Engineer: The target is an anti-sigma factor antagonist from Micromonosporaceae, or possibly one domain of it, and the binder is an 85-residue minibinder.

Target sequence: MRVRVDRCDPDVPVIHVGGDLAYTTAAPLRTEIDQILGGGPAGLVLDFAELEFIDSTGLSVIVHAWREGQRAGIALRLHAVPRFLATILDMTGVTGLLARTATESDDLTESDRPAATA

Starting binder: SMFKANVQFIINEKKTFLDVLKDYVAQLKAAGPTPKRTALIARLEGVIRLIERTIRELEDAKENGTLEDVRNITAKLIRDILKLP

Modelled complex:
Amino acid sequence: MRVRVDRCDPDVPVIHVGGDLAYTTAAPLRTEIDQILGGGPAGLVLDFAELEFIDSTGLSVIVHAWREGQRAGIALRLHAVPRFLATILDMTGVTGLLARTATESDDLTESDRPAATA
Amino acid sequence: SMFKANVQFIINEKKTFLDVLKDYVAQLKAAGPTPKRTALIARLEGVIRLIERTIRELEDAKENGTLEDVRNITAKLIRDILKLP
């Protein structure tokens, strides 16, 4: 598992997550997320372009980031979400969770948008 | 033991996810029925049941299992969710 933080926009750090995000590898990512959120940025991006595998523990880290970001007023966005992860996020309801503040008038199955949402 | 403490941490992560999904289902139910909300509620309730079963399996593995059991349980949950209708 690889984690790299990009601070080209210091108000919106980007965490690049590569390889396997799973039971044995999720803790370093969670620690990095907690440290970044503690700094009070305007937003946080999780980039999954190089993600190869995720289990339910890895998925819980994404939910944790969303929940703590929401409590702190920090917008979470997902970027470069591979198709296998987009399917998992949709089937587990995490896609809808990330979009809870979206208007009720929008179709939840809007398919022409990338799966990367905050 | 360190193994049991590590497994308990994973169980607590699943309980957090479960609580978030239950709150989401409650919000969807309070918003009133539409075909899309009804279908989503049914799927999320299925996910919730699978997470609840996974927590029970992890509780058992904590007392009676191995690291390999825990790894398999956490991977199996995603596979089972993907099989939901």
């Amino acid at each position: 598992m690889r984690v790299r933080v990009d601070r080209c926009d210091p108000d919106v750090p980007v965490i690049h997550v590569g390889g396997d995000l799973a039971y044995t590898t999720a803790a370093p990512l969670r620690t990095e997320i907690d440290q970044i959120l503690g700094g009070g940025p305007a937003g946080l991006v999780l980039d999954f372009a190089e993600l190869e595998f995720i289990d339910s523990t890895g998925l819980s880290v994404i939910v944790h980031a969303w929940r703590e970001g929401q409590r702190a007023g920090i917008a979470l966005r997902l970027h470069a979400v591979p198709r296998f992860l987009a399917t998992i996020l949709d089937m587990t309801g995490v896609t809808g969770l990330l979009a809870r503040t979206a208007t009720e008038s929008d179709d939840l199955t809007e398919s022409d948008r990338p799966a990367a949402t905050a | 033991s360190m193994f049991k403490a590590n497994v308990q941490f994973i169980i607590n992560e699943k309980k957090t996810f479960l609580d978030v999904l239950k709150d989401y289902v409650a919000q969807l139910k309070a918003a009133g029925p539409t075909p899309k909300r009804t279908a989503l509620i049914a799927r999320l309730e299925g996910v919730i049941r699978l997470i609840e079963r996974t927590i029970r399996e992890l509780e058992d593995a904590k007392e009676n299992g191995t690291l390999e059991d825990v790894r398999n349980i956490t991977a199996k949950l995603i596979r089972d969710i993907l099989k939901l209708p």

Where does the binder sit?

Analyst: Every structure and binding effect here is a computed prediction, and nothing is measured. The site is mostly helical, taking in the target's stretches from Ser56 to Arg67 and Thr87 to Arg100, along with Arg30 and the loop residues Tyr23, Phe53 and Asp55. The binder meets it mainly through helices 1 and 3. Each candidate is compared with the parent, meaning the best design so far.

Engineer: Take F17S first. The binder's Phe17, in helix 1, rests against the target's Leu59, Val63 and Val94. What does serine do?

Analyst: Predicted affinity decreases, so the starting design remains the parent. Ser17 forms a hydrogen bond to the target's Ser60 but gives up the ring's hydrophobic contacts. That bond probably cannot repay the loss of cover over a nonpolar patch.

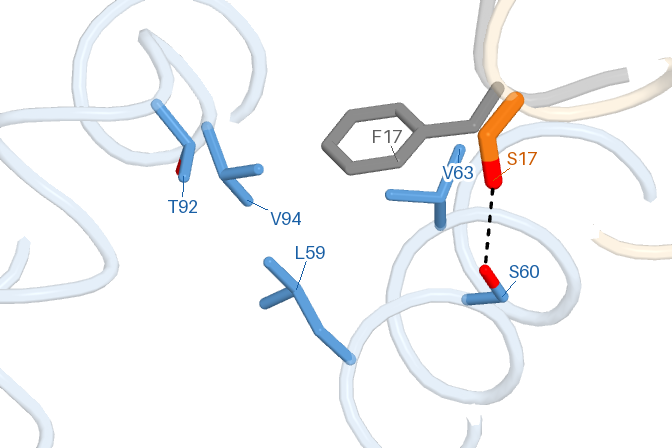
F17S is shown with the old side chain in gray, the new one in orange, and the target's Leu59, Ser60, Val63 and Val94 in blue. Throughout, dashed lines are the polar contacts of just the one model drawn; the text goes by what most predictions agree on, which may be fewer bonds.

Engineer: The binder's Leu21, on the same helix, only grazes the target's Thr92. How does L21A fare?

Analyst: It underperforms in silico and is dropped. Ala21 has no lasting contact with the target, although the binder's Ile10 picks up the target's Thr57. So little direct contact is lost that leucine may instead matter for supporting the binder's own helices.

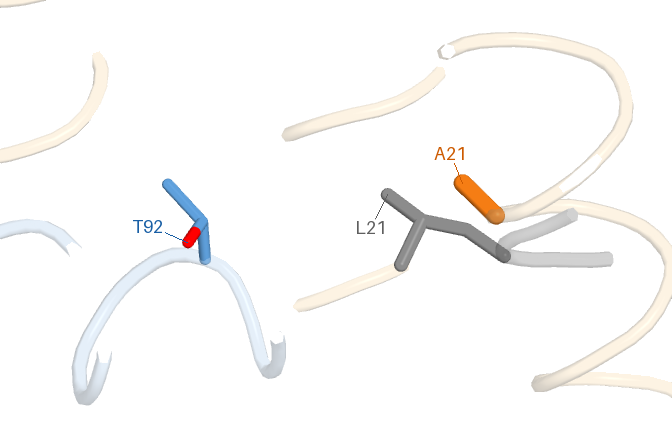
L21A is shown beside the target's Thr92.

Engineer: In helix 3, the binder's Ala75 lightly brushes the target's Asp55. What about A75E?

Analyst: Predicted affinity is higher, and this candidate becomes the parent. Glu75 lies against the target's Phe53, and the binder's Arg71 gains contact with the target's Tyr23. The longer side chain probably helps by reaching an aromatic surface that alanine cannot. No salt bridge appears for the new charge.

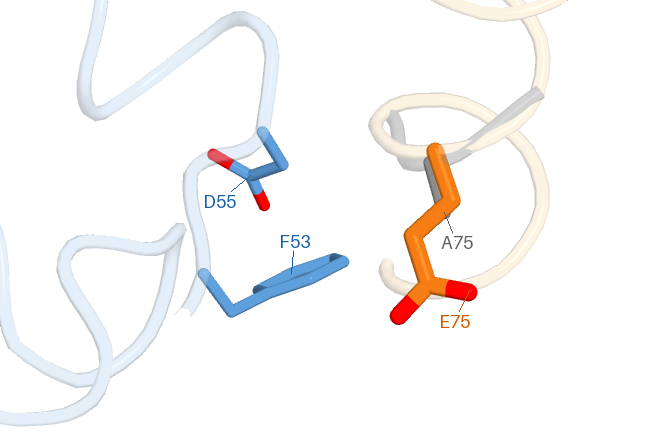
A75E appears with the target's Phe53 and Asp55.

Engineer: R37K changes the binder's Arg37, in helix 2, which has marginal contact with the target's Asp106. Does that matter?

Analyst: Predicted affinity is essentially unchanged, and the parent keeps arginine. Lys37 makes no persistent target contact, which suggests that the original touch contributes little.

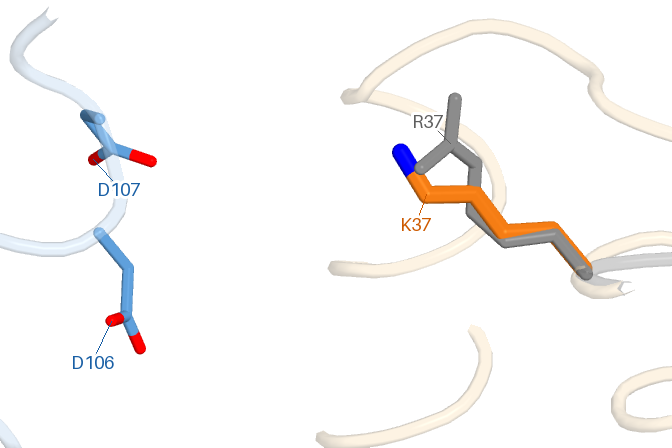
R37K is drawn near the target's Asp106 and Asp107.

Engineer: The binder's Leu84 sits in the loop at the end of the chain, just touching the target's Met91. What happens with L84A?

Analyst: The candidate is expected to be a weaker binder and is set aside. Ala84 still skims the target's Met91, so the contacts do not explain the difference.

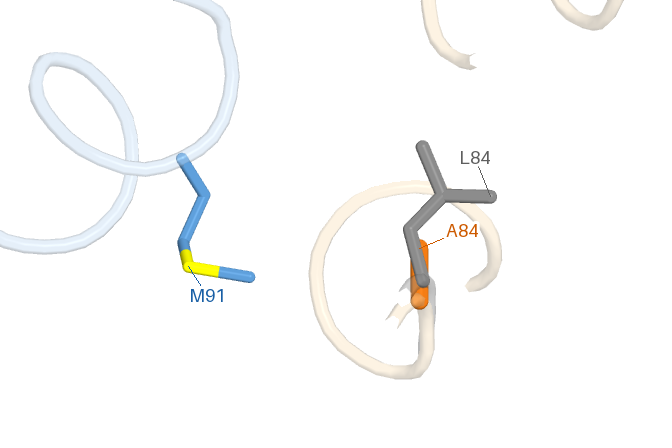
L84A is shown next to the target's Met91.

Engineer: In this parent, Arg71 of binder helix 3 leans on the target's Tyr23. How does R71W compare?

Analyst: Predicted affinity is much lower, so arginine stays. Trp71 finds no stable contact with the target. The binder also loses the hydrogen bond from Thr74 to the target's Asp55, and the packing of Glu75 against the target's Phe53. The rigid, bulky ring may fit poorly where a flexible chain lies comfortably, disturbing the next turn of the helix.

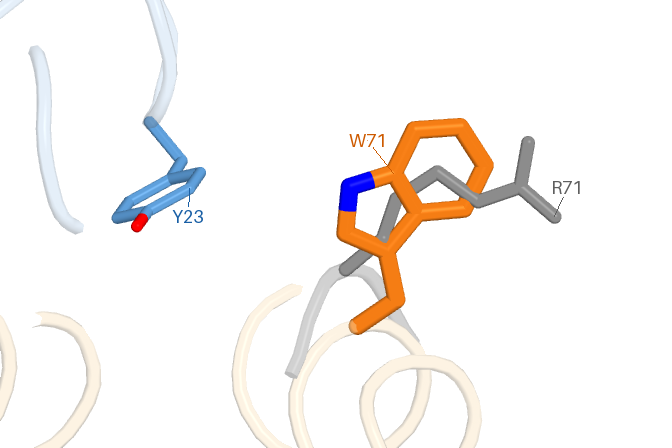
R71W appears beside the target's Tyr23.

Engineer: L21A comes up again, now on the parent carrying A75E. The binder's Leu21 still only grazes the target's Thr92. What is the result here?

Analyst: It underperforms in silico by a wide margin and is not kept. Ala21 again has no steady hold on the target. Seeing a loss on both parents supports the idea of a structural role for leucine, though the interface contacts cannot establish that.

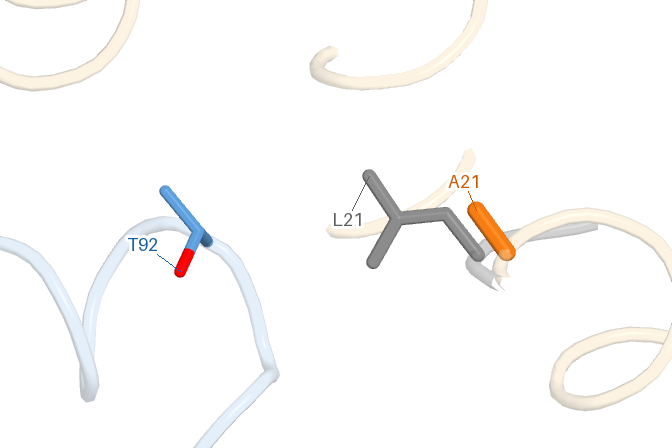
L21A is drawn with the target's Thr92.

Engineer: Tyr24, in binder helix 1, lies over the target's Gly96 and Leu97. What does Y24L do?

Analyst: It performs about like the parent in silico, and tyrosine is retained. Leu24 keeps the contact with the target's Leu97 but not Gly96. A nonpolar side chain reaching that leucine may be all this position needs.

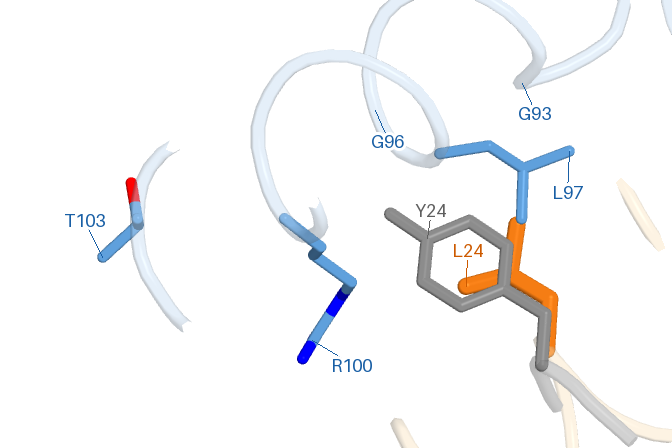
Y24L is shown among the target's Gly93, Gly96, Leu97 and Arg100.

Engineer: From helix 2, the binder's Arg43 rests on the target's Met91. How about R43I?

Analyst: Predicted affinity decreases, and the parent stands. Ile43 only skims the target's Met91, Thr92 and Gly93. Elsewhere, the binder's Tyr24 gains a hydrogen bond to the backbone of the target's Gly96, while the binder's Leu44 and Val47 meet the target's Gly93 and Thr92, respectively. Those additions apparently do not replace the reach of arginine, whose long chain can lie along methionine.

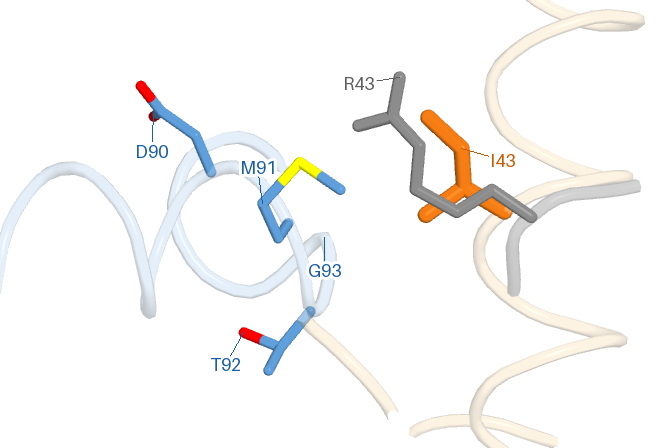
R43I appears with the target's Asp90, Met91, Thr92 and Gly93.

Engineer: Early in helix 1, the binder's Phe9 sits against the target's Ala26, Ala27 and Arg30. What follows from F9W?

Analyst: This candidate is expected to be a stronger binder, so the parent now carries F9W/A75E. Trp9 touches the same target residues. Its larger ring plausibly covers the small alanines and the arginine side chain more fully, although no new partner appears to confirm that explanation.

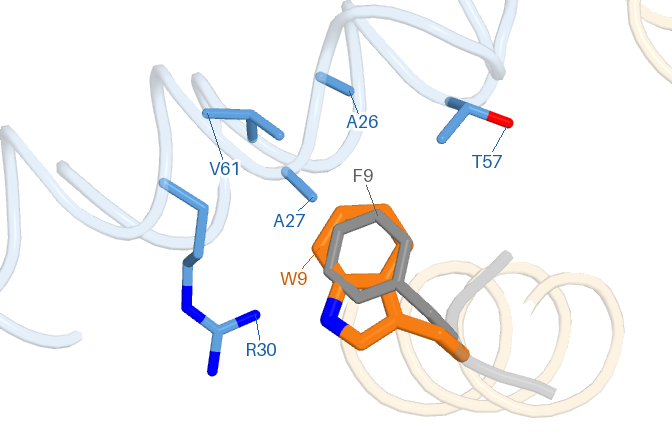
F9W is shown with the target's Ala26, Ala27, Arg30, Thr57 and Val61.

Engineer: On that parent, the binder's Tyr24 touches the target's Gly96, Leu97 and Arg100. How does Y24L fare in this setting?

Analyst: Predicted affinity stays about level, and the substitution is not adopted. Leu24 holds only the target's Leu97. The binder's Phe17 gains the target's Thr92, while the binder's Ile81 and Leu82 lose the target's Met91. Again, the aromatic ring at position 24 seems dispensable.

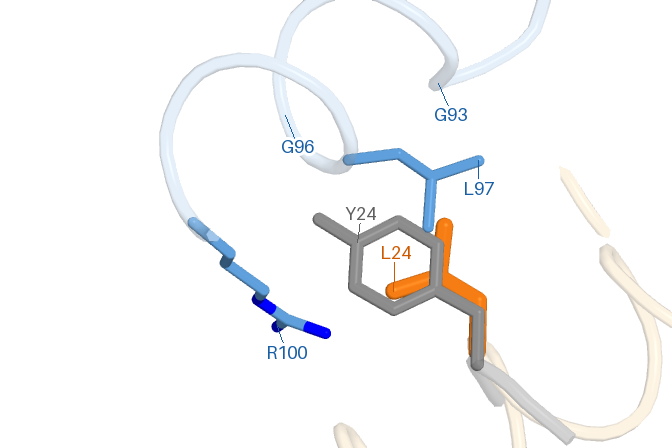
Y24L is drawn alongside the target's Gly96, Leu97 and Arg100.

Engineer: Thr74, in binder helix 3, touches and hydrogen-bonds to the target's Asp55. It also has backbone hydrogen bonding with the target's Ser56, including a link between the main chains. What does T74R give?

Analyst: Predicted affinity decreases sharply, so threonine stays. Arg74 forms a salt bridge with the target's Asp55, lies against that residue and Tyr23, and keeps a backbone hydrogen bond to Ser56, but the link between main chains disappears. The binder's Val70 and Arg71 lose the target's Tyr23, and its Leu82 loses the target's Met91. New contacts run from the binder's Asn6 and Trp9 to the target's Tyr23 and Thr57, respectively. Arginine is probably too large for this close approach, even with a complementary charge.

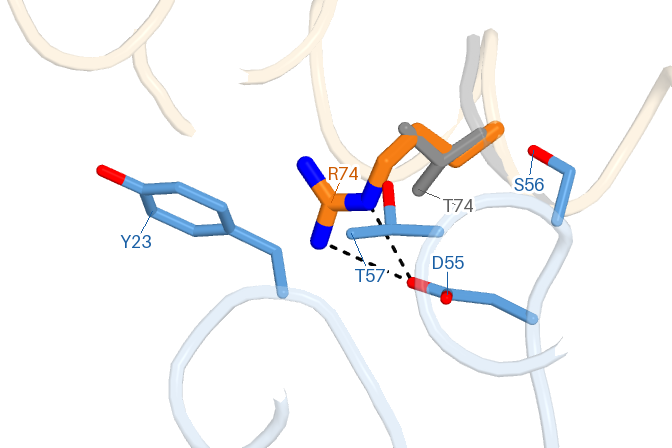
T74R appears among the target's Tyr23, Asp55, Ser56 and Thr57.

Engineer: F17Q returns to the binder's Phe17, which still lies on the target's Leu59, Val63 and Val94. How does glutamine do?

Analyst: The candidate is expected to be a far weaker binder and is discarded. Gln17 retains only the target's Val63. As with serine, a polar side chain seems a poor replacement for a broad ring on this hydrophobic surface.

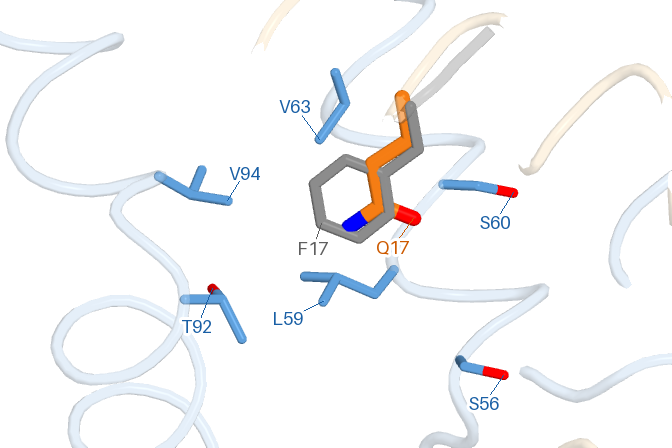
F17Q is shown with the target's Leu59, Ser60, Val63 and Val94.

Engineer: And L84E, where the binder's loop residue Leu84 has that faint contact with the target's Met91?

Analyst: Predicted affinity is lower, and leucine remains. Glu84 actually makes fuller contact with the target's Met91, and the binder's Val47 gains the target's Thr92, so contacts alone do not account for it. Taken with alanine, the result hints that nonpolar bulk is useful here.

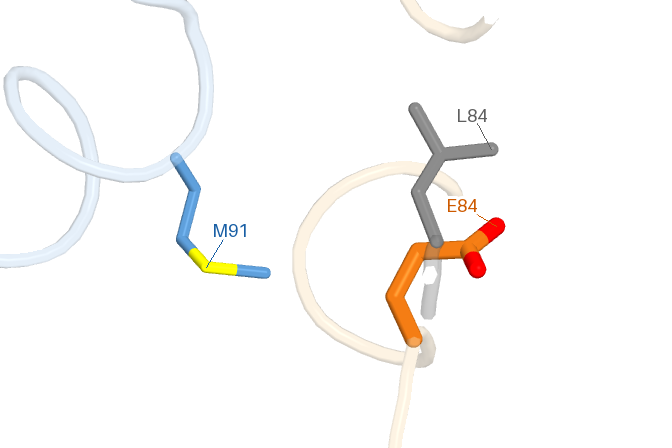
L84E is drawn beside the target's Met91.

Engineer: Gln27, in binder helix 1, hydrogen-bonds to the target's Arg100. What is the effect of Q27S?

Analyst: There is no clear change in predicted affinity, and the parent keeps glutamine. The shorter Ser27 only brushes the target's Arg100. The lost hydrogen bond is probably worth little, perhaps because water can satisfy both partners just as well.

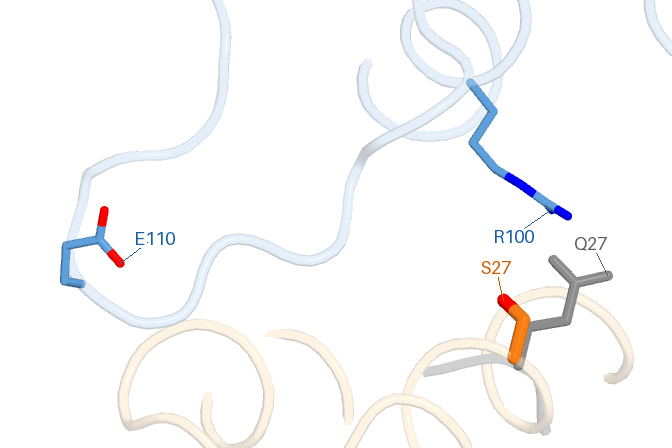
Q27S appears with the target's Arg100 and Glu110.

Engineer: Late in helix 3, the binder's Ile81 nestles against the target's Met91 and Thr92. What about I81H?

Analyst: It underperforms heavily in silico and is not carried forward. His81 keeps the target's Met91 but loses Thr92. The binder's Arg43 gains a hydrogen bond to the backbone of the target's Asp90, and the binder's Leu44 and Val47 reach the target's Gly93 and Thr92. Even so, a flat, polar ring likely fits poorly in the space isoleucine fills.

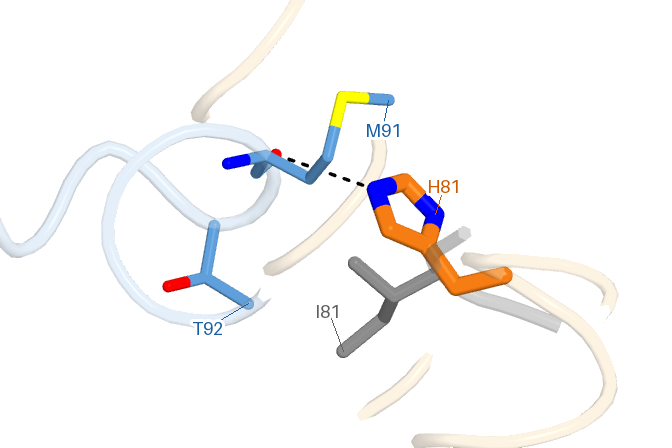
I81H is shown against the target's Met91 and Thr92.

Engineer: I81T replaces the same isoleucine, facing the target's Met91 and Thr92. How does that compare?

Analyst: It roughly matches the parent in silico, so isoleucine stays. Thr81 preserves both contacts. The binder's Tyr24 adds a hydrogen bond to the backbone of the target's Gly96, and the binder's Leu44 and Val47 again meet the target's Gly93 and Thr92. Threonine branches at its beta carbon as isoleucine does, which suggests that shape matters more here than being entirely nonpolar.

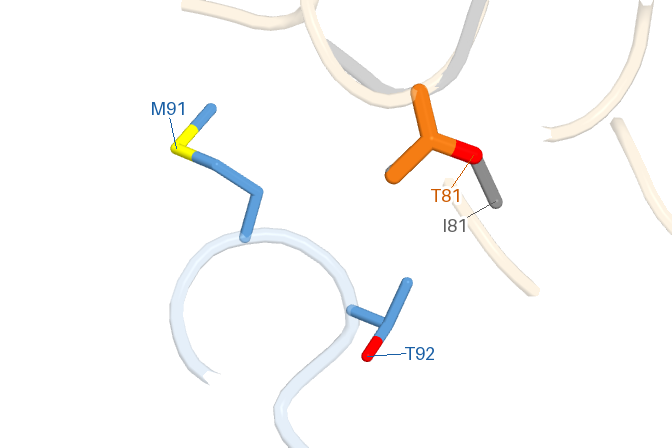
I81T is drawn with the target's Met91 and Thr92.

Engineer: What if the binder's Ile81, with those same partners, becomes tyrosine in I81Y?

Analyst: Predicted affinity is lower, leaving the parent as it is. Tyr81 reaches the target's Leu59 and keeps Thr92, but both it and the binder's Leu82 lose the target's Met91. The binder's Trp9 and Val47 gain the target's Thr57 and Thr92, respectively. Together, the substitutions at this position suggest that a compact, branched side chain fits better than a ring.

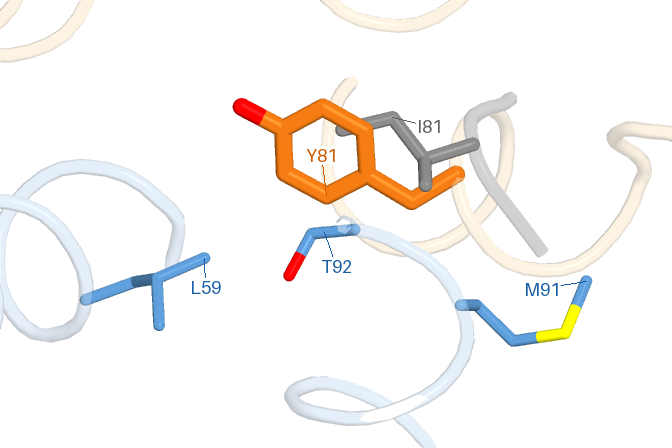
I81Y appears beside the target's Leu59, Met91 and Thr92.

Engineer: Lys14, in binder helix 1, lies against the target's Ser56 and hydrogen-bonds to its Thr57. What does K14H do?

Analyst: Predicted affinity increases, and the candidate becomes the parent. His14 hydrogen-bonds to the target's Ser56 and sits against both Ser56 and Thr57. The binder's Ile10 and Thr16 gain the target's Thr57 and His64, respectively, while its Phe17 exchanges the target's Val94 for Thr92. A compact ring that can both pack and hydrogen-bond probably suits these small polar residues better than flexible lysine.

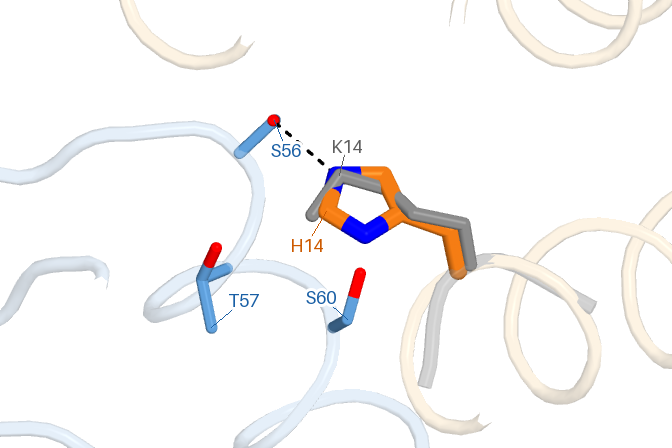
K14H is shown with the target's Ser56, Thr57 and Ser60.

Engineer: Which design comes out best overall?

Analyst: The one carrying F9W/K14H/A75E. Its predicted affinity is much higher than that of the starting design, and its interface is modelled with confidence.

Final binder: SMFKANVQWIINEHKTFLDVLKDYVAQLKAAGPTPKRTALIARLEGVIRLIERTIRELEDAKENGTLEDVRNITEKLIRDILKLP

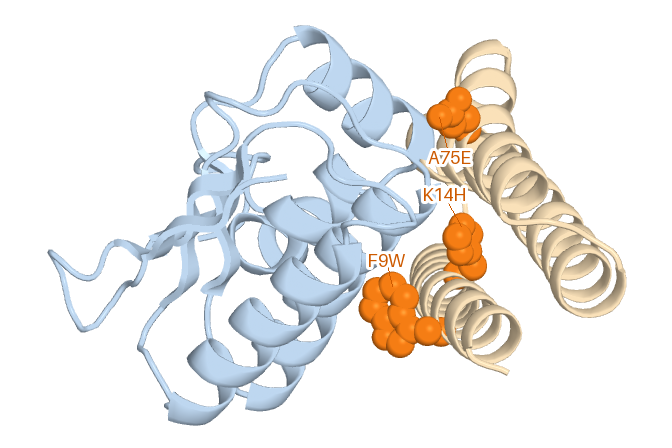
The whole final complex is shown with the target in pale blue, the binder in pale orange, and the side chains of F9W/K14H/A75E as orange spheres.

Engineer: So what does this target want from a binder?

Analyst: On binder helix 1, the predictions favor tryptophan at position 9 over the target's Ala26, Ala27 and Arg30, histidine at 14 against its Ser56 and Thr57, and phenylalanine at 17 on the hydrophobic patch around its Leu59 and Val63.

On helix 3, they favor flexible Arg71 beside the target's Tyr23, small Thr74 at its Asp55 and Ser56, and Glu75 reaching its Phe53. The target's Met91 is best met by a compact, branched residue at binder position 81, with the binder's long Arg43 alongside. The binder's Leu21 and Leu84 are worth keeping despite their slight contacts, whereas positions 24, 27 and 37 tolerate the substitutions tried.

The predictions argue against polar replacements at binder position 17, alanine at 21, isoleucine at 43, tryptophan at 71, arginine at 74, rings at 81, and alanine or glutamate at 84. They favor side chains that fit the local shape and preserve neighboring contacts, since a new hydrogen bond or salt bridge does not by itself raise predicted affinity.